Designing a minibinder against dihydroneopterin aldolase

This site on dihydroneopterin aldolase from Nitratifractor poses a mixed chemical problem. A binder must satisfy the backbone hydrogen bonds of a strand edge, cover hydrophobic loop residues and accommodate the acidic side chains nearby. The starting design, a 76-residue minibinder, lays a strand along that edge and a helix across the loops.

Target sequence: MKIEIREFRLEAIIGILPEERHTPQALIVDLEAEYSYAAQGFLDYAQLCELIRHILLEGKFSLLEEALLVLKERIFENYPHIDYLFLRLSKPDILSDCRVAVSESWSSVTSAHSEGSEI

Starting binder sequence: SSSRRLIRRAIAEAMYYVIRLKAEGEISDEEFLRIMEILLRLLAANSEEEGVSRRRYEIWGPDGGPVFVVTLRVAS

Structure prediction before any mutation:
């Protein structure tokens, strides 16, 4: 079973610059997850979005890669049946002519990759 | 180690500052790419011990295409 979140937009305190520490800026979240439907049942899309929002608003992270790691840990903790997770965090407004993003992916079981998603 | 984690954090902070210099027109596109390549090579050299799987730093242009993408190596 696979779920995608695309262009999930929110406002958060994130970054190292002095102006970033006090003024919320736009973040765009992209997520892809593969999970065992038989063990989890239907994954509540709205609850996952609210978990992501809560972590990013509460965390006031300095670096995007720090935020990615906390999101990864909390998502796997709340959804232990996820086998594969991809996350991308984007700052669409940091540059007038570009967007900047960090993305990362994780698998929860080493032996599962030999059976699975690459076929 | 904690020392390499501190070095990676410092490199990441330098990268964000270089992004700001480009945004303010203080450096050219060529200078930006040269500095970013150096910083990302240093970041990669300090990331292998952390078990970083596959992390990408991306810059996307106004036409919706990627301008710059760097992938850190997967460490075992």

All structures here are models, and the effects on binding are predicted from them rather than measured. Each variant is built on and compared with the reference, the best design so far. Residues belong to the binder unless marked as the target's.

1. Is the Y16R/E58H variant predicted to retain less affinity than the reference? Yes, it retains less. In the reference, helix residue Y16 rests on target I16 and L63, while strand residue E58 pairs with the backbone of target A101 and hydrogen-bonds to target S103. The variant has no reliable binding pose, so neither edit can be singled out.

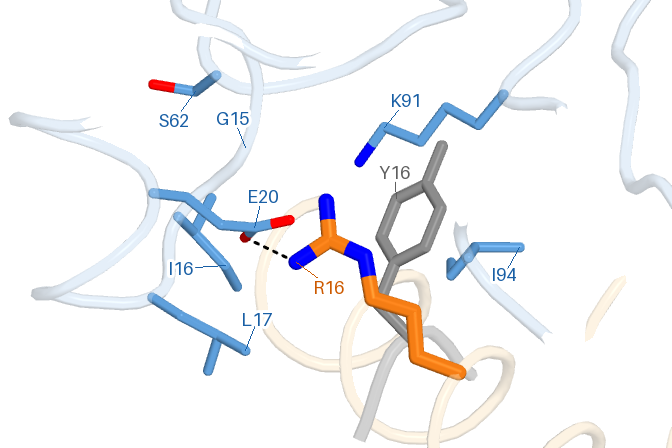
Y16R near target I16, L17 and S62, with the old side chain in gray, the new one in orange and target residues in blue. Here and below, any dashes link polar atoms that lie close in one sampled model; the text goes by what most predictions agree on, which may be fewer bonds.

2. Does E58D leave predicted affinity intact? No, affinity drops, and the model finds no convincing pose. Aspartate keeps the charge but is one carbon shorter, so it may struggle to reach target S103.

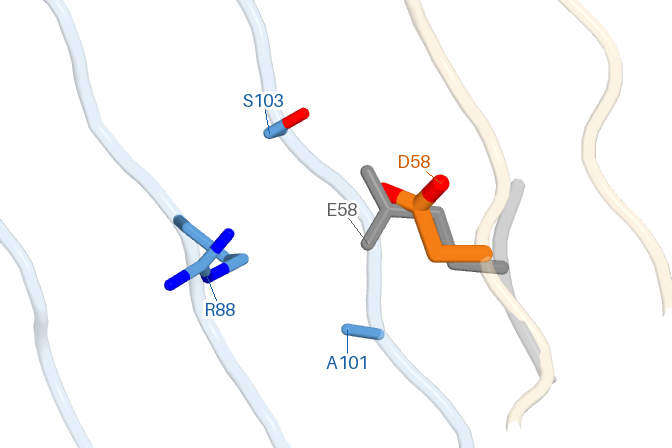
E58D beside target R88, A101 and S103.

3. Is the S53R variant predicted to be worse at binding than the reference? Yes, worse. Strand residue S53 only grazes target E104, S105 and W106. Arginine might be too bulky there, but its variant cannot be placed confidently enough to tell.

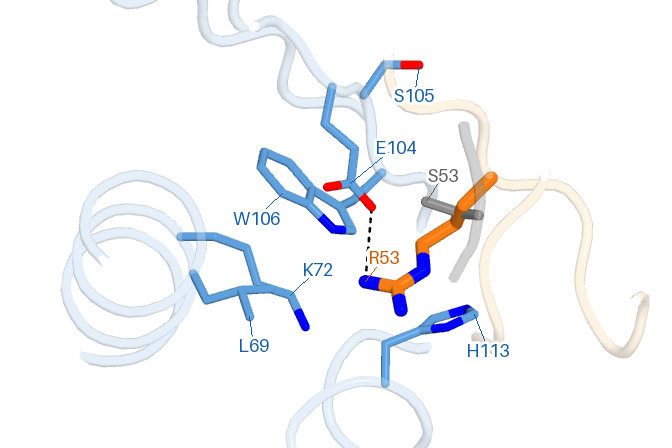
S53R near target E104, S105 and W106.

4. Can you tell whether R20E/E58D improves or worsens predicted binding? It worsens it, again without a dependable pose. Helix residue R20 had lain against target L17. Since E58D is unfavorable alone, this says little about glutamate at position 20.

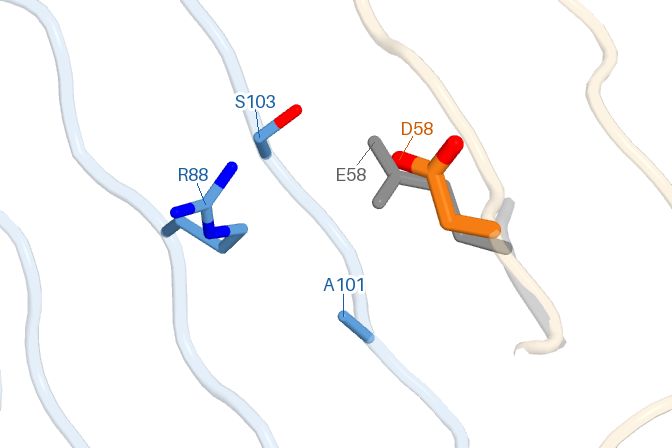
The E58D edit of this pair, with target R88, A101 and S103.

5. How does R20Y alter the predicted interaction with the target? It greatly enhances it, and the variant becomes the reference. Tyrosine contacts target L17 just as arginine did. The partner is unchanged, but a broad aromatic ring plausibly covers a leucine better than a flexible, charged chain does.

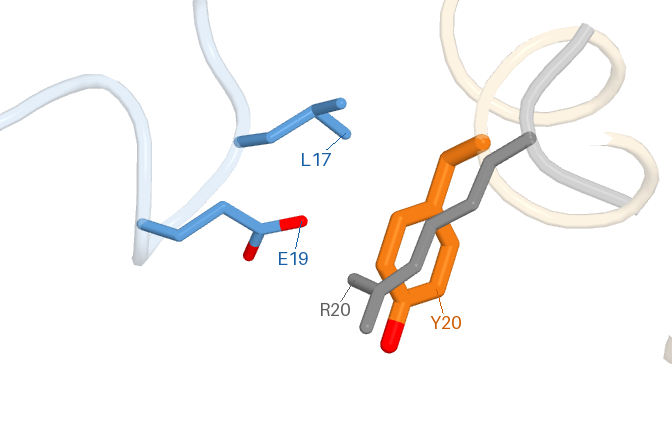
R20Y beside target L17 and E19.

6. Is the W60Y variant expected to retain less affinity than the reference? Yes, much less. Tyrosine preserves this strand position's backbone hydrogen bond to target R99 and also leans on that residue, but E58 loses its bond to target S103. The smaller ring may unsettle the strand, though these contacts hardly explain so large a drop.

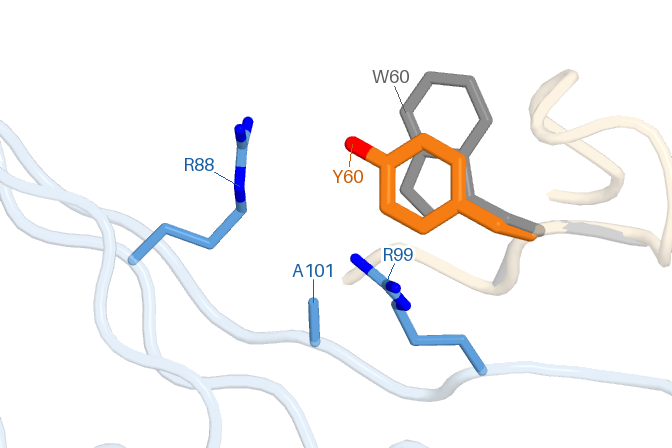
W60Y near target R88, R99 and A101.

7. Does E24R/V52R leave predicted affinity unchanged? No, affinity actually increases, and both edits enter the reference. Helix residue E24 sat near the like charge of target E19, whereas R24 has no lasting target contact. On the strand, neither V52 nor R52 has one at this stage. Relief of repulsion is a reasonable explanation, but the edits are not tested separately.

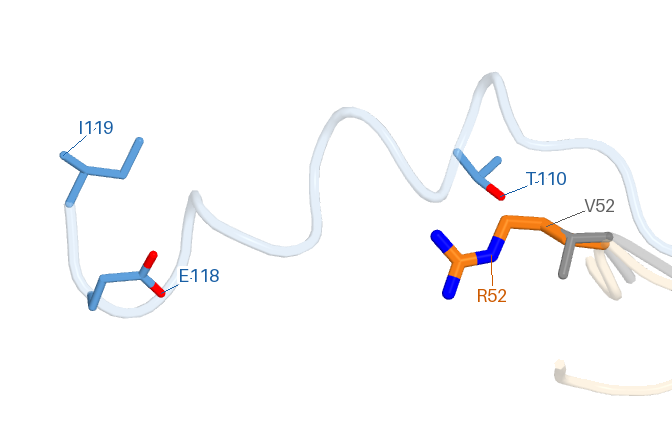
V52R near target T110, E118 and I119.

8. Is the R52Y/E58D variant predicted to bind worse than the reference? Yes, far worse. Position 52 holds no steady contact with either side chain. D58 keeps the backbone bond to target A101 but gives up glutamate's packing on it, its hydrogen bond to target S103 and the salt bridge it makes in this reference to target R88. New packing by R5 and W60 does not compensate. Lost reach fits the earlier E58D result, although R52Y may contribute.

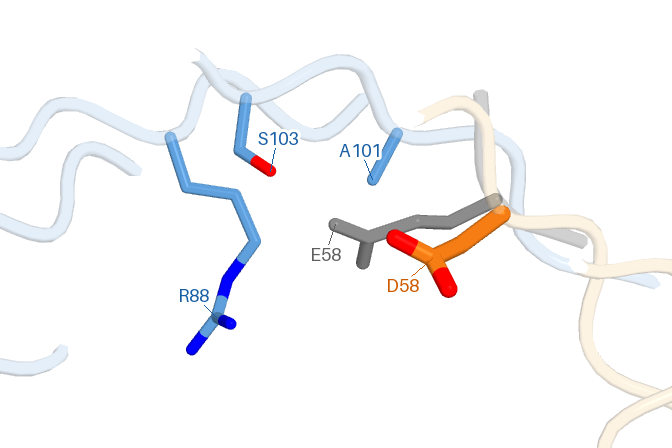
E58D, made alongside R52Y, facing target R88, A101 and S103.

9. Does Y16K/Y17W improve or worsen modelled binding? It worsens it. K16 still touches target I16 and L63, and replaces tyrosine's hydrogen bond to target E65 with a salt bridge. W17 spreads over target I16, L17 and P18, where Y17 only brushed the leucine. These richer contacts do not explain the loss; burying a lysine's charge may cost more than the bridge returns.

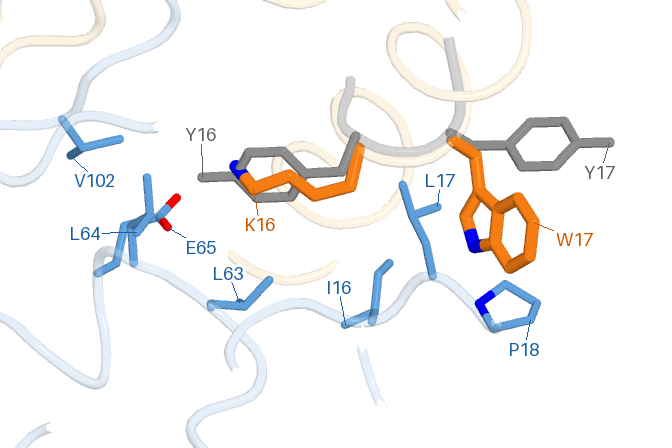
Y16K and Y17W with target I16, L17, P18, L63 and E65.

10. What does A12E do to the computed interaction? It diminishes it. Helix residue A12 scarcely meets target E65, but glutamate presses against it, acid against acid. The salt bridge from R9 to target E66 and the hydrogen bond from Y57 to target E65 both disappear, suggesting that crowding and repulsion disturb the neighbors.

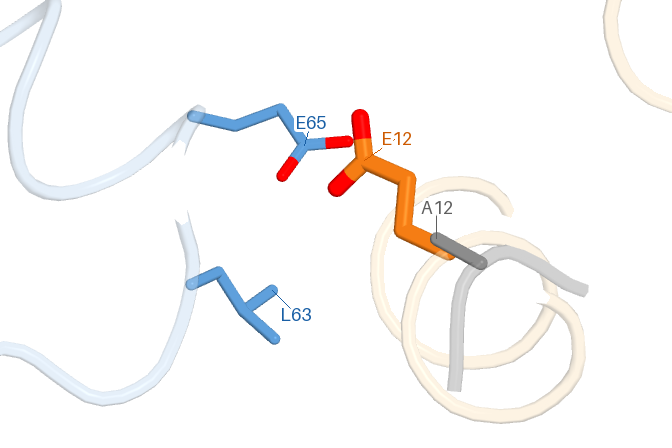
A12E beside target L63 and E65.

11. Is the K22M/P62I variant predicted to hold less affinity than the reference? Yes, far less. Helix residue K22 lay on target L95 and formed a salt bridge with target D97; methionine keeps neither contact. In the loop, I62 gains packing and a backbone hydrogen bond with target D97, which proline only grazed. The missing bridge is a likely cost, but so is losing proline's rigidity.

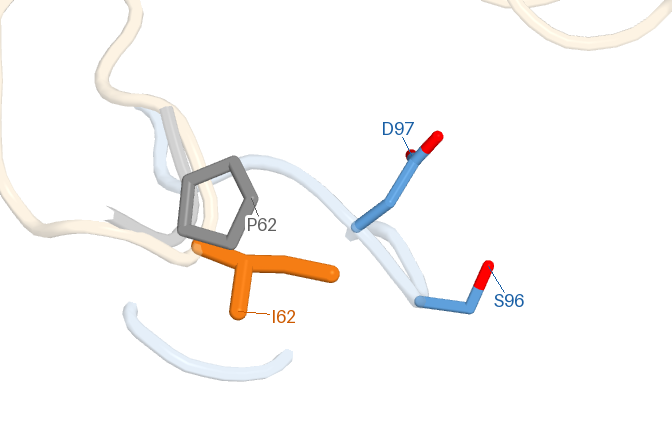
P62I near target S96 and D97.

12. Does Y16T/D29Y leave expected affinity where it was? No, affinity rises, and this pair is carried forward. T16 keeps contact with target I16 while giving up target L63 and E65. On the second helix, Y29 packs against target C98, replacing an aspartate that sat near target D97. E13 now reaches target L63 and F32 reaches target L95, although E58 and I59 lose some contacts. Trading repulsion for packing could explain the gain, but the contribution of T16 is unresolved.

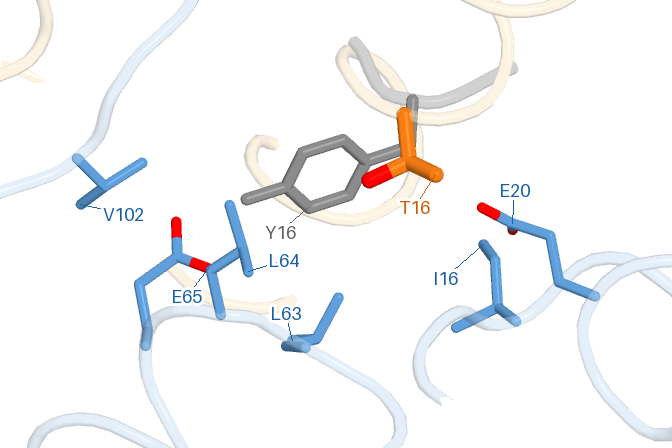
Y16T among target I16, L63 and E65.

13. Is the A10L variant worse at binding than the reference in the predictions? No, they are comparable, and the reference stays. Neither side chain at this helix position engages the target, so the added hydrophobic surface has no partner there.

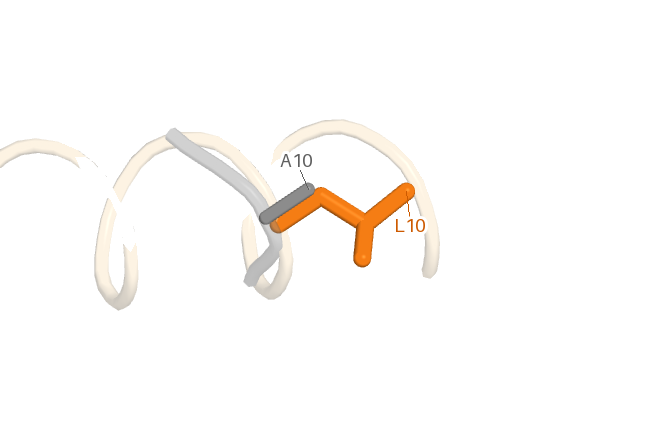
A10L, with no target residue close enough to draw.

14. Would you expect V74S to improve or worsen binding? It is predicted to worsen it sharply. Both residues only skim target E104, and P62 loses its packing on target D97. The contacts explain little. Valine favors strands more than serine does, so the edit may weaken the binder's second strand.

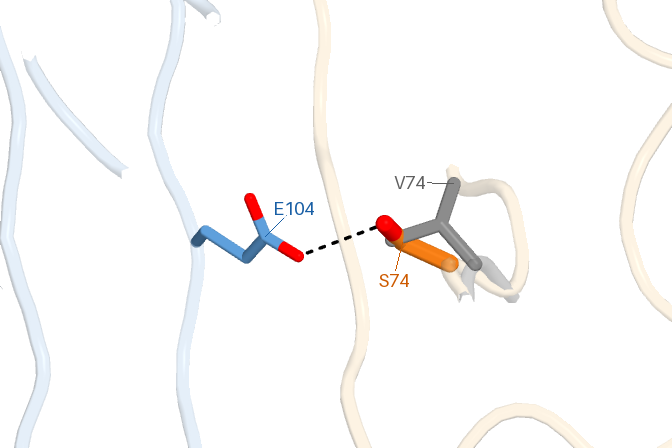
V74S near target E104.

15. How does K22R alter the modelled interaction? It leaves it essentially unaltered, so K22 remains. Arginine reproduces both the packing on target L95 and the salt bridge with target D97. Either long, positive side chain appears to serve.

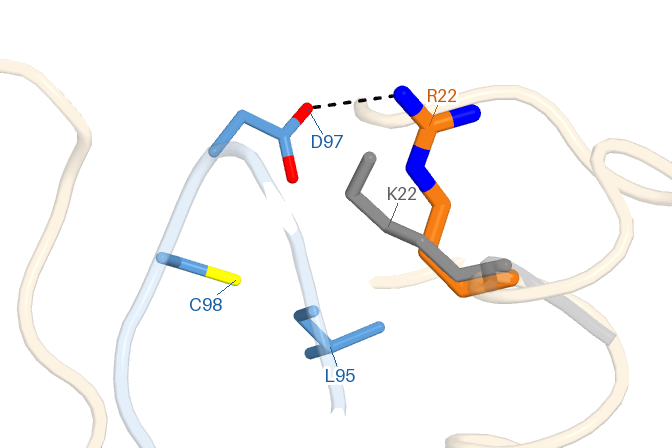
K22R with target L95, D97 and C98.

16. Is the A12E/E13M variant predicted to retain less affinity than the reference? Yes, it retains less. E12 again meets the like charge of target E65, and M13 keeps target L63 but lets go of target I16. T16 and Y20 gain contacts, while I19, F32 and P62 lose some. A12E was unfavorable alone earlier, so methionine need not be the cause.

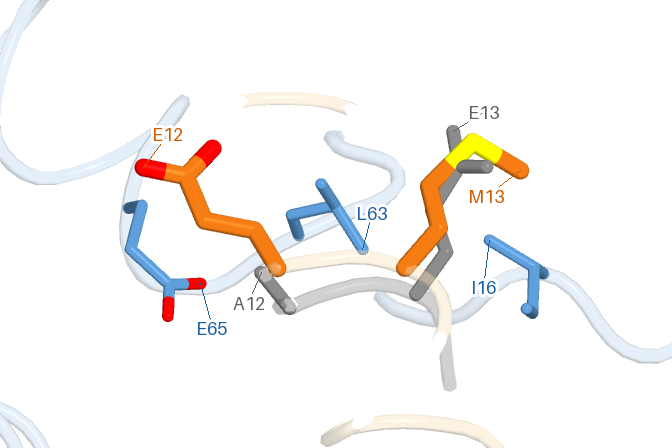
A12E and E13M beside target I16, L63 and E65.

17. Does R52L leave computed affinity intact? Yes, it is about the same, and R52 stays. Arginine now rests on target V109, while leucine only brushes target S105, W106 and S107. Positive charge seems dispensable here, which hints that E24R mattered more in the earlier pair.

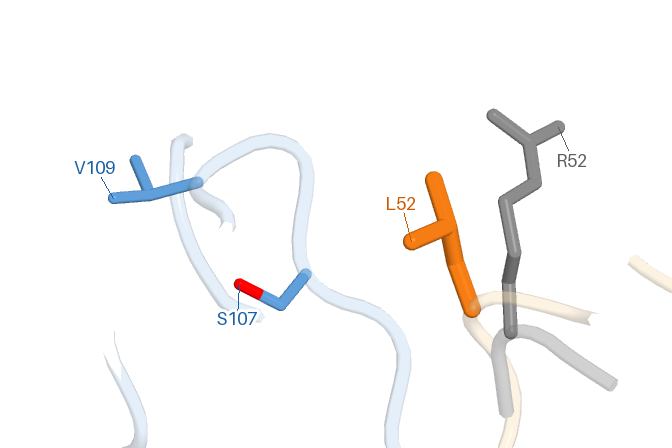
R52L near target S107 and V109.

18. Is the A12R variant expected to bind worse than the reference? Yes, much worse. Arginine pushes against target E65 without forming a salt bridge, and new contacts from Y17 and Y20 do not make up for it. With long side chains of either charge unfavorable, the likely constraint at position 12 is space.

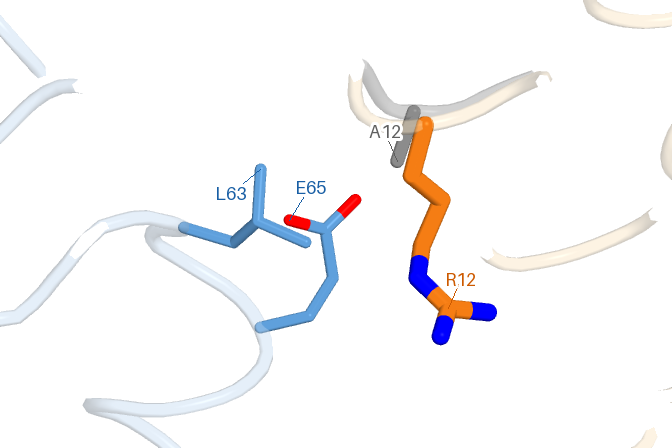
A12R beside target L63 and E65.

19. Does Y29E improve or worsen predicted binding? It worsens it. The ring's contact with target C98 gives way to a negative charge near target D97. I59 regains target C98, but K22 loses its salt bridge. This supports the idea that removing the acid at position 29 helped earlier.

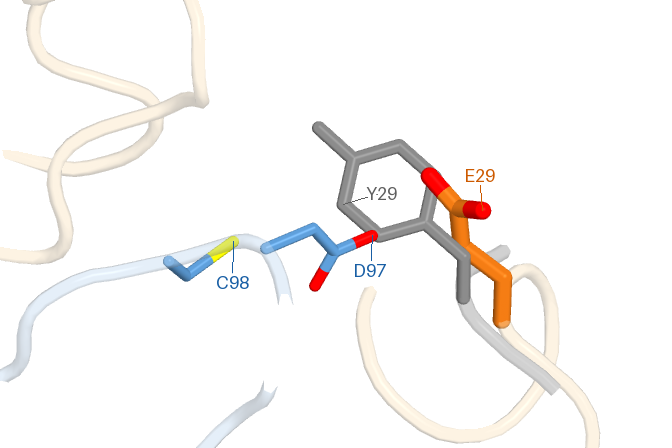
Y29E near target D97 and C98.

The best design overall is variant 12, carrying Y16T, R20Y, E24R, D29Y and V52R. It is predicted to bind far better than the start, with a confidently modelled interface.

Final binder sequence: SSSRRLIRRAIAEAMTYVIYLKARGEISYEEFLRIMEILLRLLAANSEEEGRSRRRYEIWGPDGGPVFVVTLRVAS

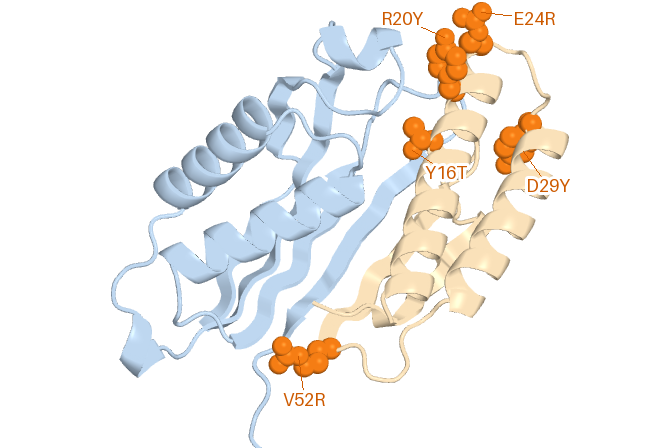
The whole final complex, with the target in pale blue, the binder in pale orange and the changed side chains as orange spheres.

The predictions favor a binder whose strand pairs through R54, R56, E58 and W60 with the backbone of target S105, S103, A101 and R99. Along it, R55 bridges to target E104 and Y57 hydrogen-bonds to target E65. Position 58 favors glutamate, long enough to reach target R88, and position 60 favors tryptophan over tyrosine. Serine at 53 and valine at 74 are best kept, while position 52 accepts arginine or leucine.

On the helices, the predictions favor tyrosine at 20 against target L17 and at 29 against target C98, with I19 and F32 covering target L95 and threonine sufficing at 16. R9 pairs with target E66, and position 22 suits lysine or arginine beside target D97. Position 12 should stay small. The features to avoid are long charged side chains there, a shortened acid at 58, and acids at 29 and probably 24, where they face the target's own negative charges.